# Nanobody design against 2-amino-4-hydroxy-6-hydroxymethyldihydropteridine pyrophosphokinase

The target, from Bacteroidaceae: MKTKHRCIICLGSNTESEHHMNWAEEILSDLFPKMRWGEIVETAPEGTETTTSYLNRAAVVETDMGFEDIKILFKDIERKCGRTPEGKQKGIIPLDIDLLVFDMEVIKPADMEKNYVKQALNTLSEQADYTSFTYPSRV

The starting nanobody, numbered sequentially along its chain: QLQLVESGGGLVQAGGSLRLSCTASGSSMMEGWFRQGPGKEREFVAVIFTDTGSTYYVDSVKGRFTISRDNAKNTLYLQMNSLKSEDTAVYYCAALNIGESARWYWGKGTRVTVSS

Folding the sequences together gives this model.
């Protein structure tokens, strides 16, 4: 019996951001053909005024892939986009794919409070869509 | 230009096995198998990262299907065991080439029919 999972993710990039966001969309949309993409937003990281701004984008993903596998797959995609520990230490984030919600469980509750996450999620909730999502923060 | 040629499809009884193969020329970062069943959207089945050999499967095939790659022959395999009627689909070999932009290349597909 197949089990479909619904996930909410947020992509981020602060280096060659339009290229990397398009790169990620191409990869993910073929891996997960039932994706619903929000709008790209430009945001400033909260809590640090010295960090560069990001492009962010939220999406809803439906998949037959389990939680641990999807988490590790996302890390491998980040690595292939050029994410390194050295770059991260310098504040260079070519691609960040955060799994925010899996089914009905909030995976990163602290992130849900951040302004850039709220902005990106709002672009999903403003869509007239039937596949609505539910999470503990605002919709 | 990446070219993909699948083989190994056919008719098999439930519980049986098939091995799909795909010859992929050139370099790719990720290769995989996708399938499209009757009246369904194409779905991801299994992928392998060509540099590390890391593999990922959808849950419905875990334990039954094994993706592997022979790097010397540039050949991708999907060993399908314990086949079920719901595995009936056209199976596509796919490869991700990330030249200037990420681009998936697709084979023409090979049909797998699992009879009860």
């Amino acid at each position: 019996m197949k089990t479909k999972h619904r996930c909410i993710i947020c992509l981020g990039s602060n280096t060659e951001s339009e290229h990397h966001m398009n790169w990620a969309e191409e990869i993910l949309s073929d891996l997960f053909p039932k994706m619903r993409w929000g709008e790209i937003v430009e945001t400033a990281p909260e809590g640090t005024e010295t960090t560069t701004s990001y492009l962010n984008r939220a999406a809803v993903v439906e998949t037959d892939m389990g939680f641990e596998d999807i988490k590790i797959l996302f890390k491998d995609i980040e690595r292939k986009c050029g994410r390194t520990p050295e770059g991260k230490q310098k504040g260079i984030i070519p691609l960040d794919i955060d799994l925010l919600v899996f089914d009905m469980e909030v995976i990163k509750p602290a992130d849900m409070e951040k302004n850039y996450v709220k902005q990106a999620l709002n672009t999903l909730s403003e869509q007239a869509d039937y596949t609505s999502f539910t999470y503990p923060s605002r919709v | 230009q990446l070219q993909l040629v699948e083989s190994g499809g056919g008719l098999v009884q439930a519980g049986g096995s098939l091995r799909l193969s795909c010859t992929a020329s050139g370099s790719s970062m990720m290769e995989g198998w996708f399938r499209q069943g009757p009246g369904k959207e194409r779905e991801f089945v299994a992928v392998i990262f060509t540099d590390t050999g890391s593999t990922y499967y959808v849950d419905s095939v875990k334990g039954r299907f094994t993706i592997s790659r022979d790097n010397a022959k540039n050949t991708l395999y999907l060993q399908m065991n314990s086949l079920k009627s719901e595995d009936t689909a056209v199976y596509y070999c796919a490869a991700l080439n990330i030249g200037e932009s990420a681009r998936w290349y697709w084979g023409k597909g090979t049909r797998v029919t699992v009879s009860s």

Nothing here is measured: all structures and effects on binding are a model's predictions.

## The target helices around Asp76 and Trp23

What does Phe49Val do in the binder's CDR2 loop? It reduces predicted binding, so the start remains the running best. Phe49 lies against target Leu73, Asp76 and Lys80, whereas the valine candidate cannot be placed reliably. A short, branched side chain probably cannot cover the same stretch of helix.

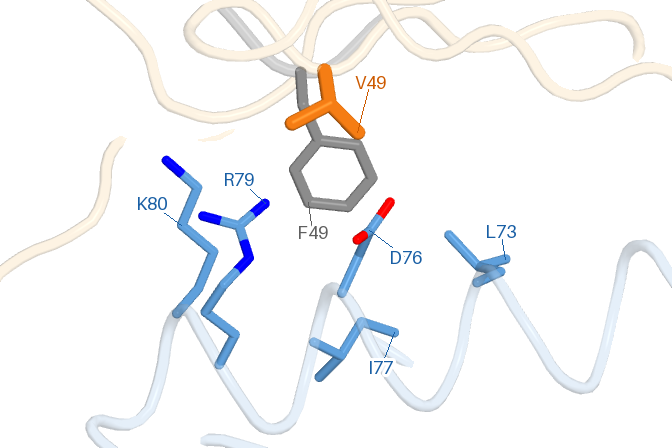
Phe49Val near target Leu73, Asp76 and Lys80, with the old side chain gray, the new one orange and target residues blue. In every panel, a dashed line is a polar contact in that particular model; the text goes by what most predictions agree on, which may be fewer bonds.

How does Ser101Ile fare in the binder's CDR3 loop? It comes out far ahead in the prediction and becomes the running best. Serine has no consistent partner, and isoleucine only grazes target Trp23. Elsewhere, binder Tyr56 and Trp104 gain hydrogen bonds to the backbones of target Ile72 and Ile27, respectively. So light a touch hardly explains the gain, but the more restricted isoleucine may settle the loop and seat the binder better.

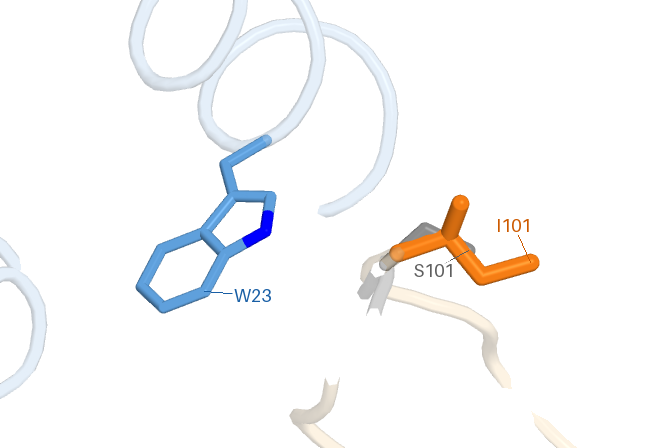
Ser101Ile beside target Trp23.

What follows from Tyr56Asn, at the far end of CDR2? The calculation strongly disfavors it. Tyrosine rests on target Met65, Ile72, Leu73 and Asp76 and hydrogen-bonds to Asp76 and the Ile72 backbone. With asparagine, the model finds no dependable arrangement. The small amide can still form hydrogen bonds but presumably cannot replace the ring's broad surface.

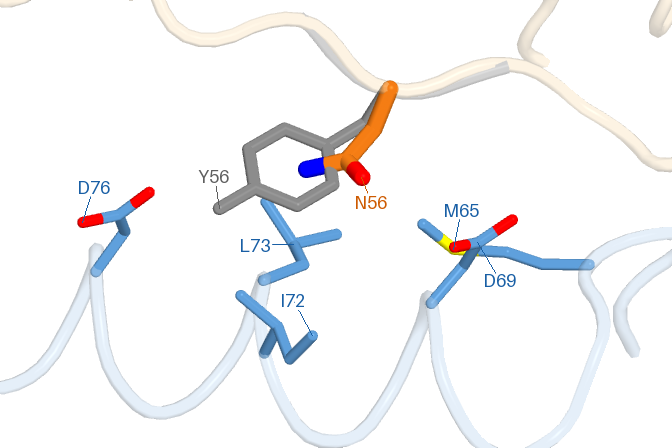
Tyr56Asn, laid onto the earlier design's pose, near target Met65, Ile72, Leu73 and Asp76.

## The charged patch at Asp76, Arg79 and Lys80

Does a negative charge in CDR2, through Ser54Asp, make a difference? Predicted binding is essentially unchanged, and serine stays. Serine only brushes target Asp76, while aspartate brings a like charge near it. Any repulsion may be softened by water or offset by a new contact between binder Phe44 and target Phe32.

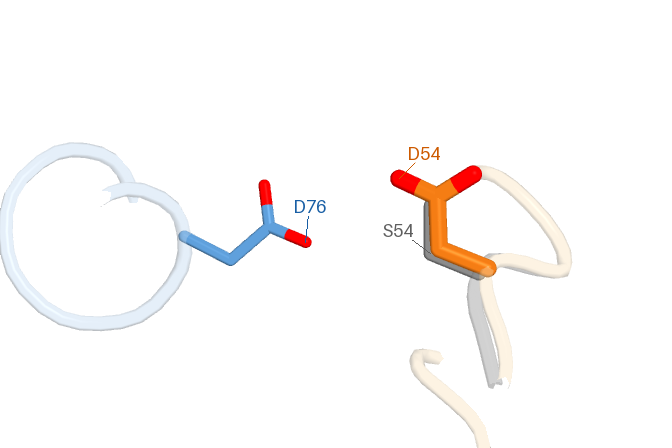
Ser54Asp beside target Asp76.

And a positive charge, through Ser54Arg? This candidate scores above the running best and replaces it. Serine's glancing contact becomes a salt bridge with target Asp76, which appears to outweigh the cost of approaching the positive target Arg79.

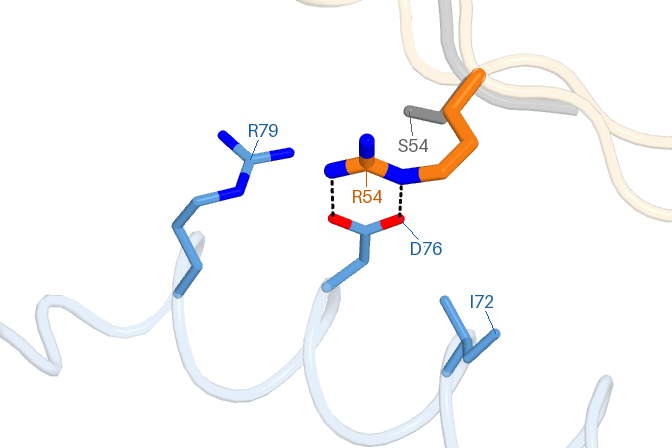
Ser54Arg with target Ile72, Asp76 and Arg79.

What happens with Met29Asp in the binder's CDR1? Predicted binding improves, and the substitution joins Ser54Arg/Ser101Ile in the running best. Methionine leans on target Trp23 and Lys80. Aspartate leaves Trp23 but stays against Lys80 and forms a salt bridge with it, while binder Ile98 gains contact with target Ile27. A polar side chain may suit the lysine's surroundings, though this comparison cannot separate polarity from charge.

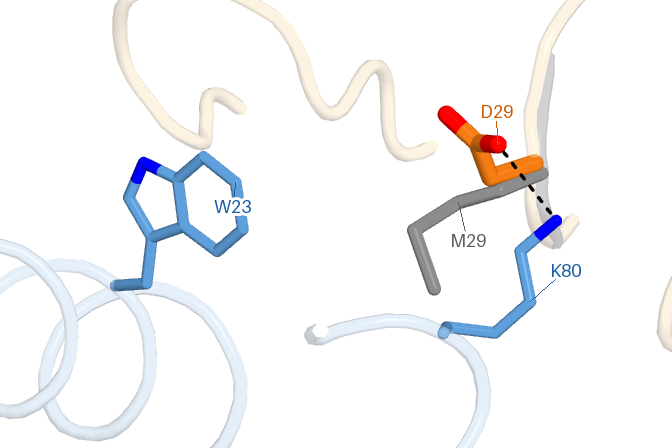
Met29Asp with target Trp23 and Lys80.

## The surface around Ile72 and Leu73

How does the binder respond to Tyr56Phe? It scores about level with the running best, which keeps tyrosine. Phenylalanine still covers target Met65, Ile72 and Leu73 but loses both hydrogen bonds and the packing against Asp76. Binder Arg54 now presses against that aspartate, and binder Glu100 gains a backbone hydrogen bond to target Trp23. The ring seems to matter more than its hydroxyl.

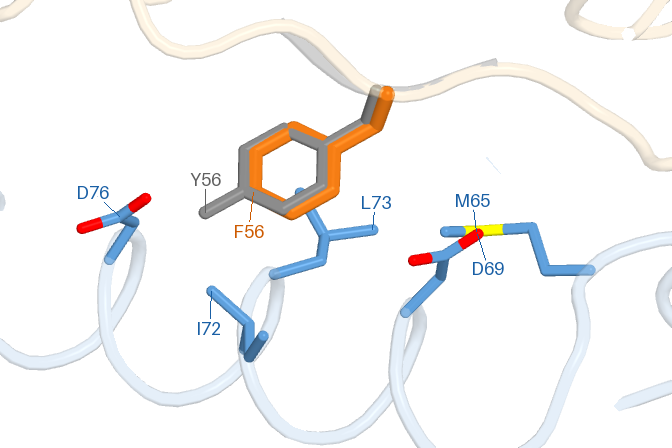
Tyr56Phe near target Met65, Ile72, Leu73 and Asp76.

What about adding a hydroxyl with Phe49Tyr? By the model, this candidate is much less likely to bind. The ring retains its contacts with target Leu73, Asp76 and Lys80 and adds a hydrogen bond to the Ile77 backbone. However, binder Tyr56 loses its bond to target Ile72 and its packing against Asp76, and binder Trp104 loses a bond to the target Glu26 backbone. Accommodating one hydroxyl may shift the binder enough to spoil contacts elsewhere.

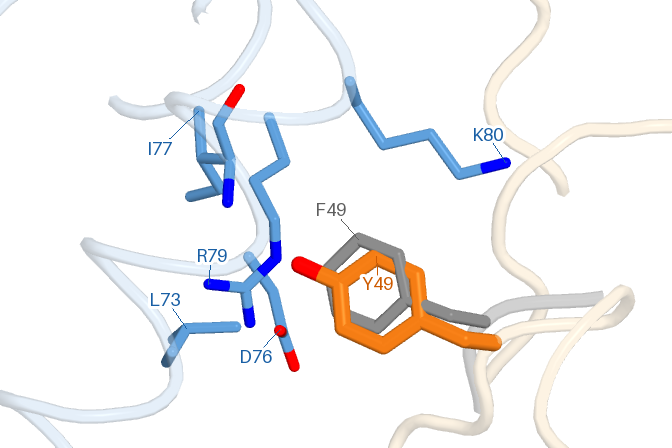
Phe49Tyr near target Leu73, Asp76, Ile77 and Lys80.

Where does Tyr56Met land? It comes out behind in the prediction. Methionine reaches target Met65, Ile72 and Leu73 but loses tyrosine's hydrogen bonds and Asp76 contact, while binder Arg54 moves onto target Ile72 and away from Arg79. Phenylalanine touches the same three residues without penalty, which suggests that a flat, rigid ring fits better than a flexible chain.

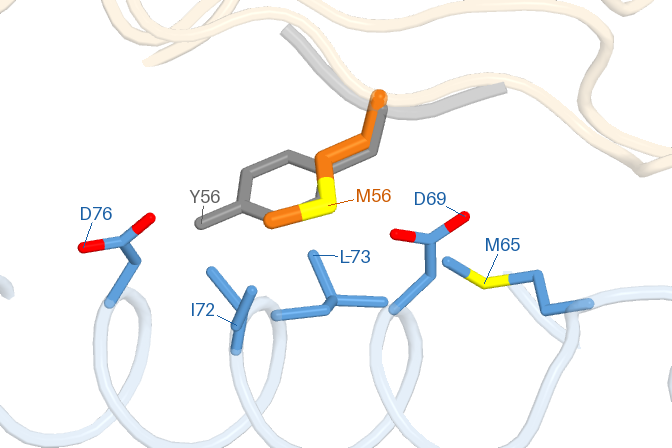
Tyr56Met near target Met65, Ile72, Leu73 and Asp76.

## From Trp23 across to Lys80

What does Ala102Phe bring to CDR3? Predicted binding drops sharply. Alanine nestles against target Trp23 and Ile27, whereas phenylalanine meets His19 and Trp23 and leaves Ile27. Far away, binder Glu43 loses its salt bridge to target Lys4, and binder Ser60 its hydrogen bonds to target Asp64. The extra bulk probably tilts the binder.

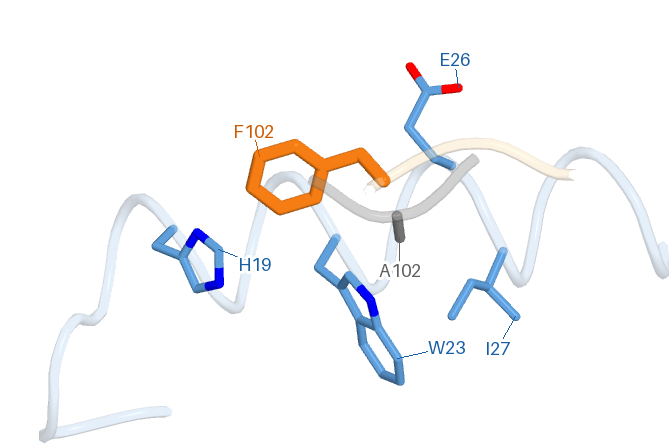
Ala102Phe with target His19, Trp23, Glu26 and Ile27.

Does removing a CDR1 charge with Asp29Gln alter the prediction? Hardly at all, and aspartate is retained. Glutamine still lies against target Lys80, without the salt bridge, and binder Ile98 loses contact with target Ile27. Neither interaction therefore seems essential, and aspartate's advantage over methionine may owe more to polarity than to charge.

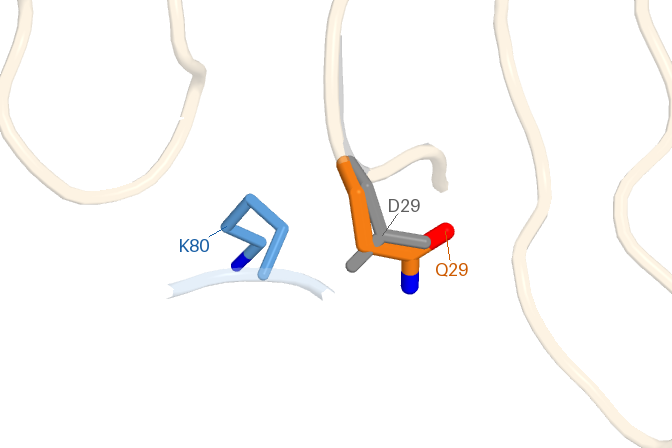
Asp29Gln beside target Lys80.

What is the effect of Gly99Asn in CDR3? The candidate scores far below the running best. Glycine skims target Trp23, while asparagine has no lasting partner. Binder Ile98 and Ala102 both leave target Ile27, although Trp104 reaches it, and binder Ser60 loses its backbone hydrogen bond to target Asp64. The loop may depend on a bend that glycine adopts easily.

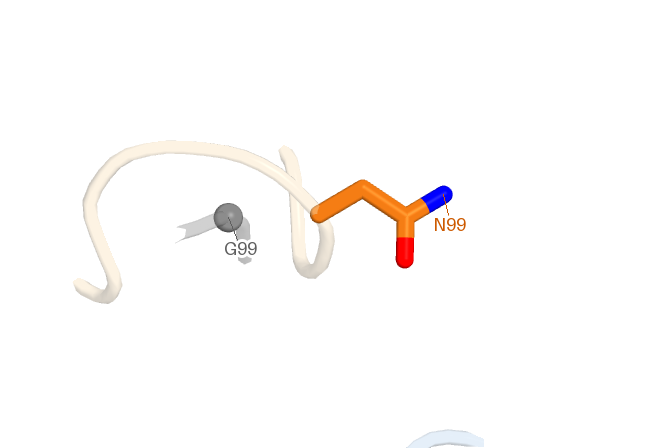
Gly99Asn, with no target residue close enough to be drawn.

How does Ile98Trp, one position earlier, compare? It is disfavored by the calculation. Tryptophan keeps isoleucine's contacts with target Trp23, Ile27 and Lys80 and adds Cys81, but binder Trp104 loses its hydrogen bond to the target Glu26 backbone. The larger ring may gain reach by displacing the rest of the loop.

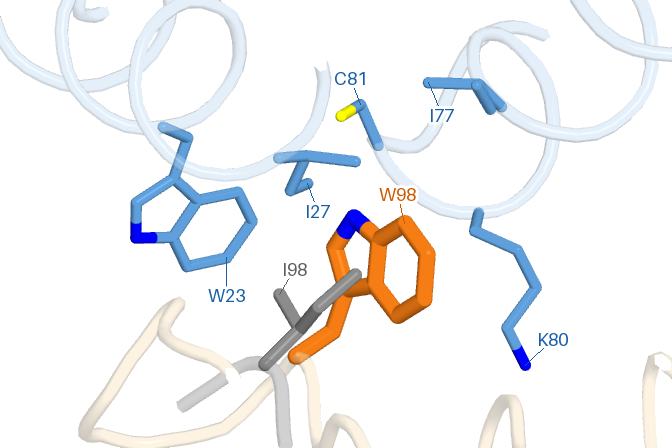
Ile98Trp among target Trp23, Ile27, Lys80 and Cys81.

What comes of enlarging a CDR2 ring with Phe49Trp? Predicted binding is reduced. Tryptophan stays against target Asp76 and Lys80 and hydrogen-bonds to Asp76, but trades Leu73 for Ile77. Binder Asp51 loses its salt bridge to target Arg79, and binder Tyr56 its packing against Asp76. With valine and tyrosine also behind, this site seems matched to phenylalanine's size and nonpolar ring.

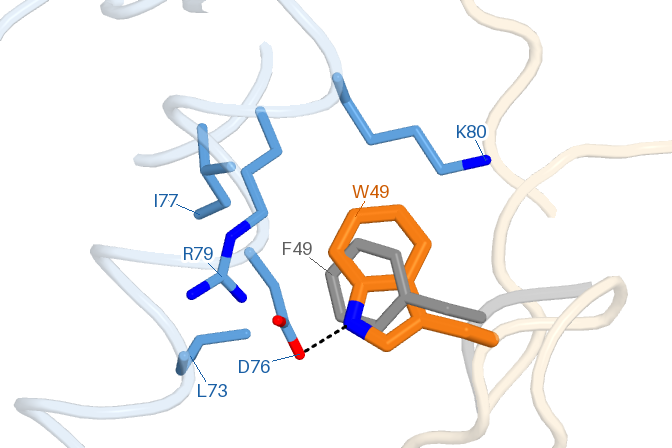
Phe49Trp near target Leu73, Asp76, Ile77, Arg79 and Lys80.

How does a hydrophobic substitution, Gly99Leu, play out? It falls far behind in the prediction. Glycine's faint contact with target Trp23 gives way to equally faint ones with Lys80 and Cys81. Binder Ile98 gains a backbone hydrogen bond to target Trp23 and binder Trp104 meets target Ile27, but binder Glu43 and Ser60 lose their links to target Lys4 and Asp64. Polar and nonpolar replacements both do badly, pointing to glycine's small size or flexibility.

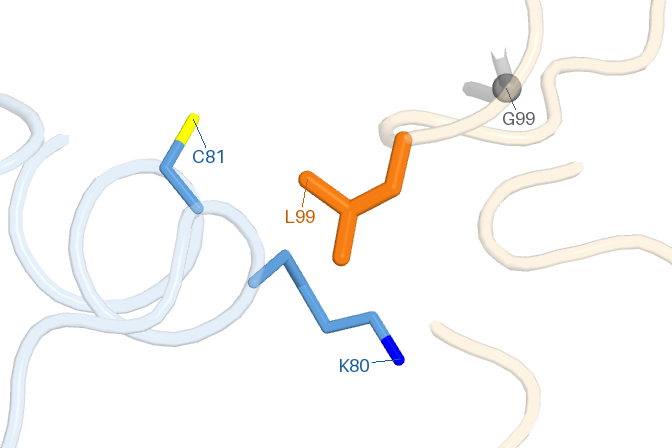
Gly99Leu with target Lys80 and Cys81.

What does Glu100Pro do to the neighboring position? It leaves predicted binding about the same, and glutamate stays. Both residues only brush target His19 and Trp23, so this side chain probably contributes little to the interface.

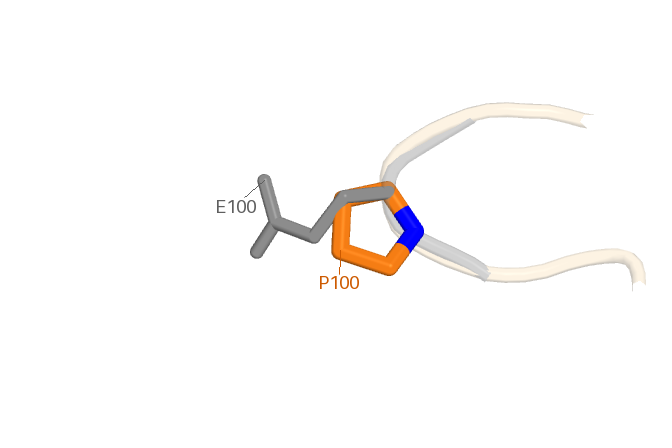
Glu100Pro, with no target residue near enough to be shown.

## The whole interface

The best design overall carries Met29Asp/Ser54Arg/Ser101Ile. It comes out far ahead of the start in the prediction, and its interface is modelled with confidence.

Its sequence: QLQLVESGGGLVQAGGSLRLSCTASGSSDMEGWFRQGPGKEREFVAVIFTDTGRTYYVDSVKGRFTISRDNAKNTLYLQMNSLKSEDTAVYYCAALNIGEIARWYWGKGTRVTVSS

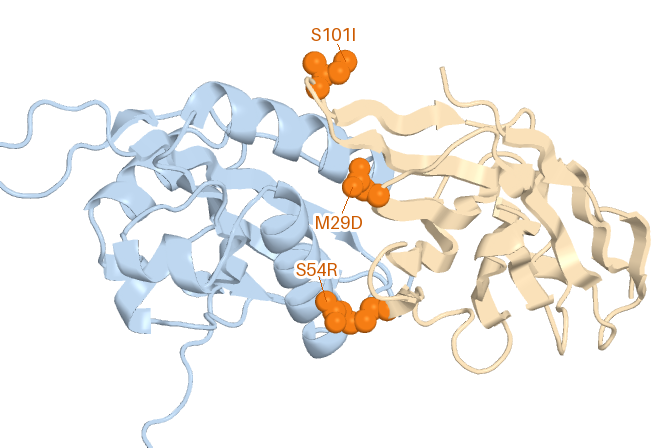
The final complex, with the target pale blue, the binder pale orange and the side chains changed by Met29Asp/Ser54Arg/Ser101Ile as orange spheres.

Along the target helix from Ile72 to Lys80, the predictions favor two aromatic binder residues: phenylalanine at 49, and tyrosine or phenylalanine at 56. Around them, they favor arginine at 54 facing target Asp76, and a polar aspartate or glutamine at 29 facing target Lys80. Near target Trp23 and Ile27, they favor a CDR3 with isoleucine at 98 and 101, glycine at 99 and a small alanine at 102, while 100 accepts glutamate or proline.

Other modelled contacts go untested by substitution. Binder Phe34, Phe44, Trp104 and Trp106 cover the patch around target Asp30 and Leu31. Binder Asp51 pairs with target Arg79 and Lys80, binder Asp59 and Ser60 hold target Asp64, and binder Glu43 and Lys62 pair with target Lys4 and Asp69.

The predictions argue against removing the ring at binder position 49 or 56, enlarging the side chain at 49, 98 or 102, and replacing Gly99. In these models, an extra contact or hydrogen bond is a poor trade when it unsettles the rest of the interface.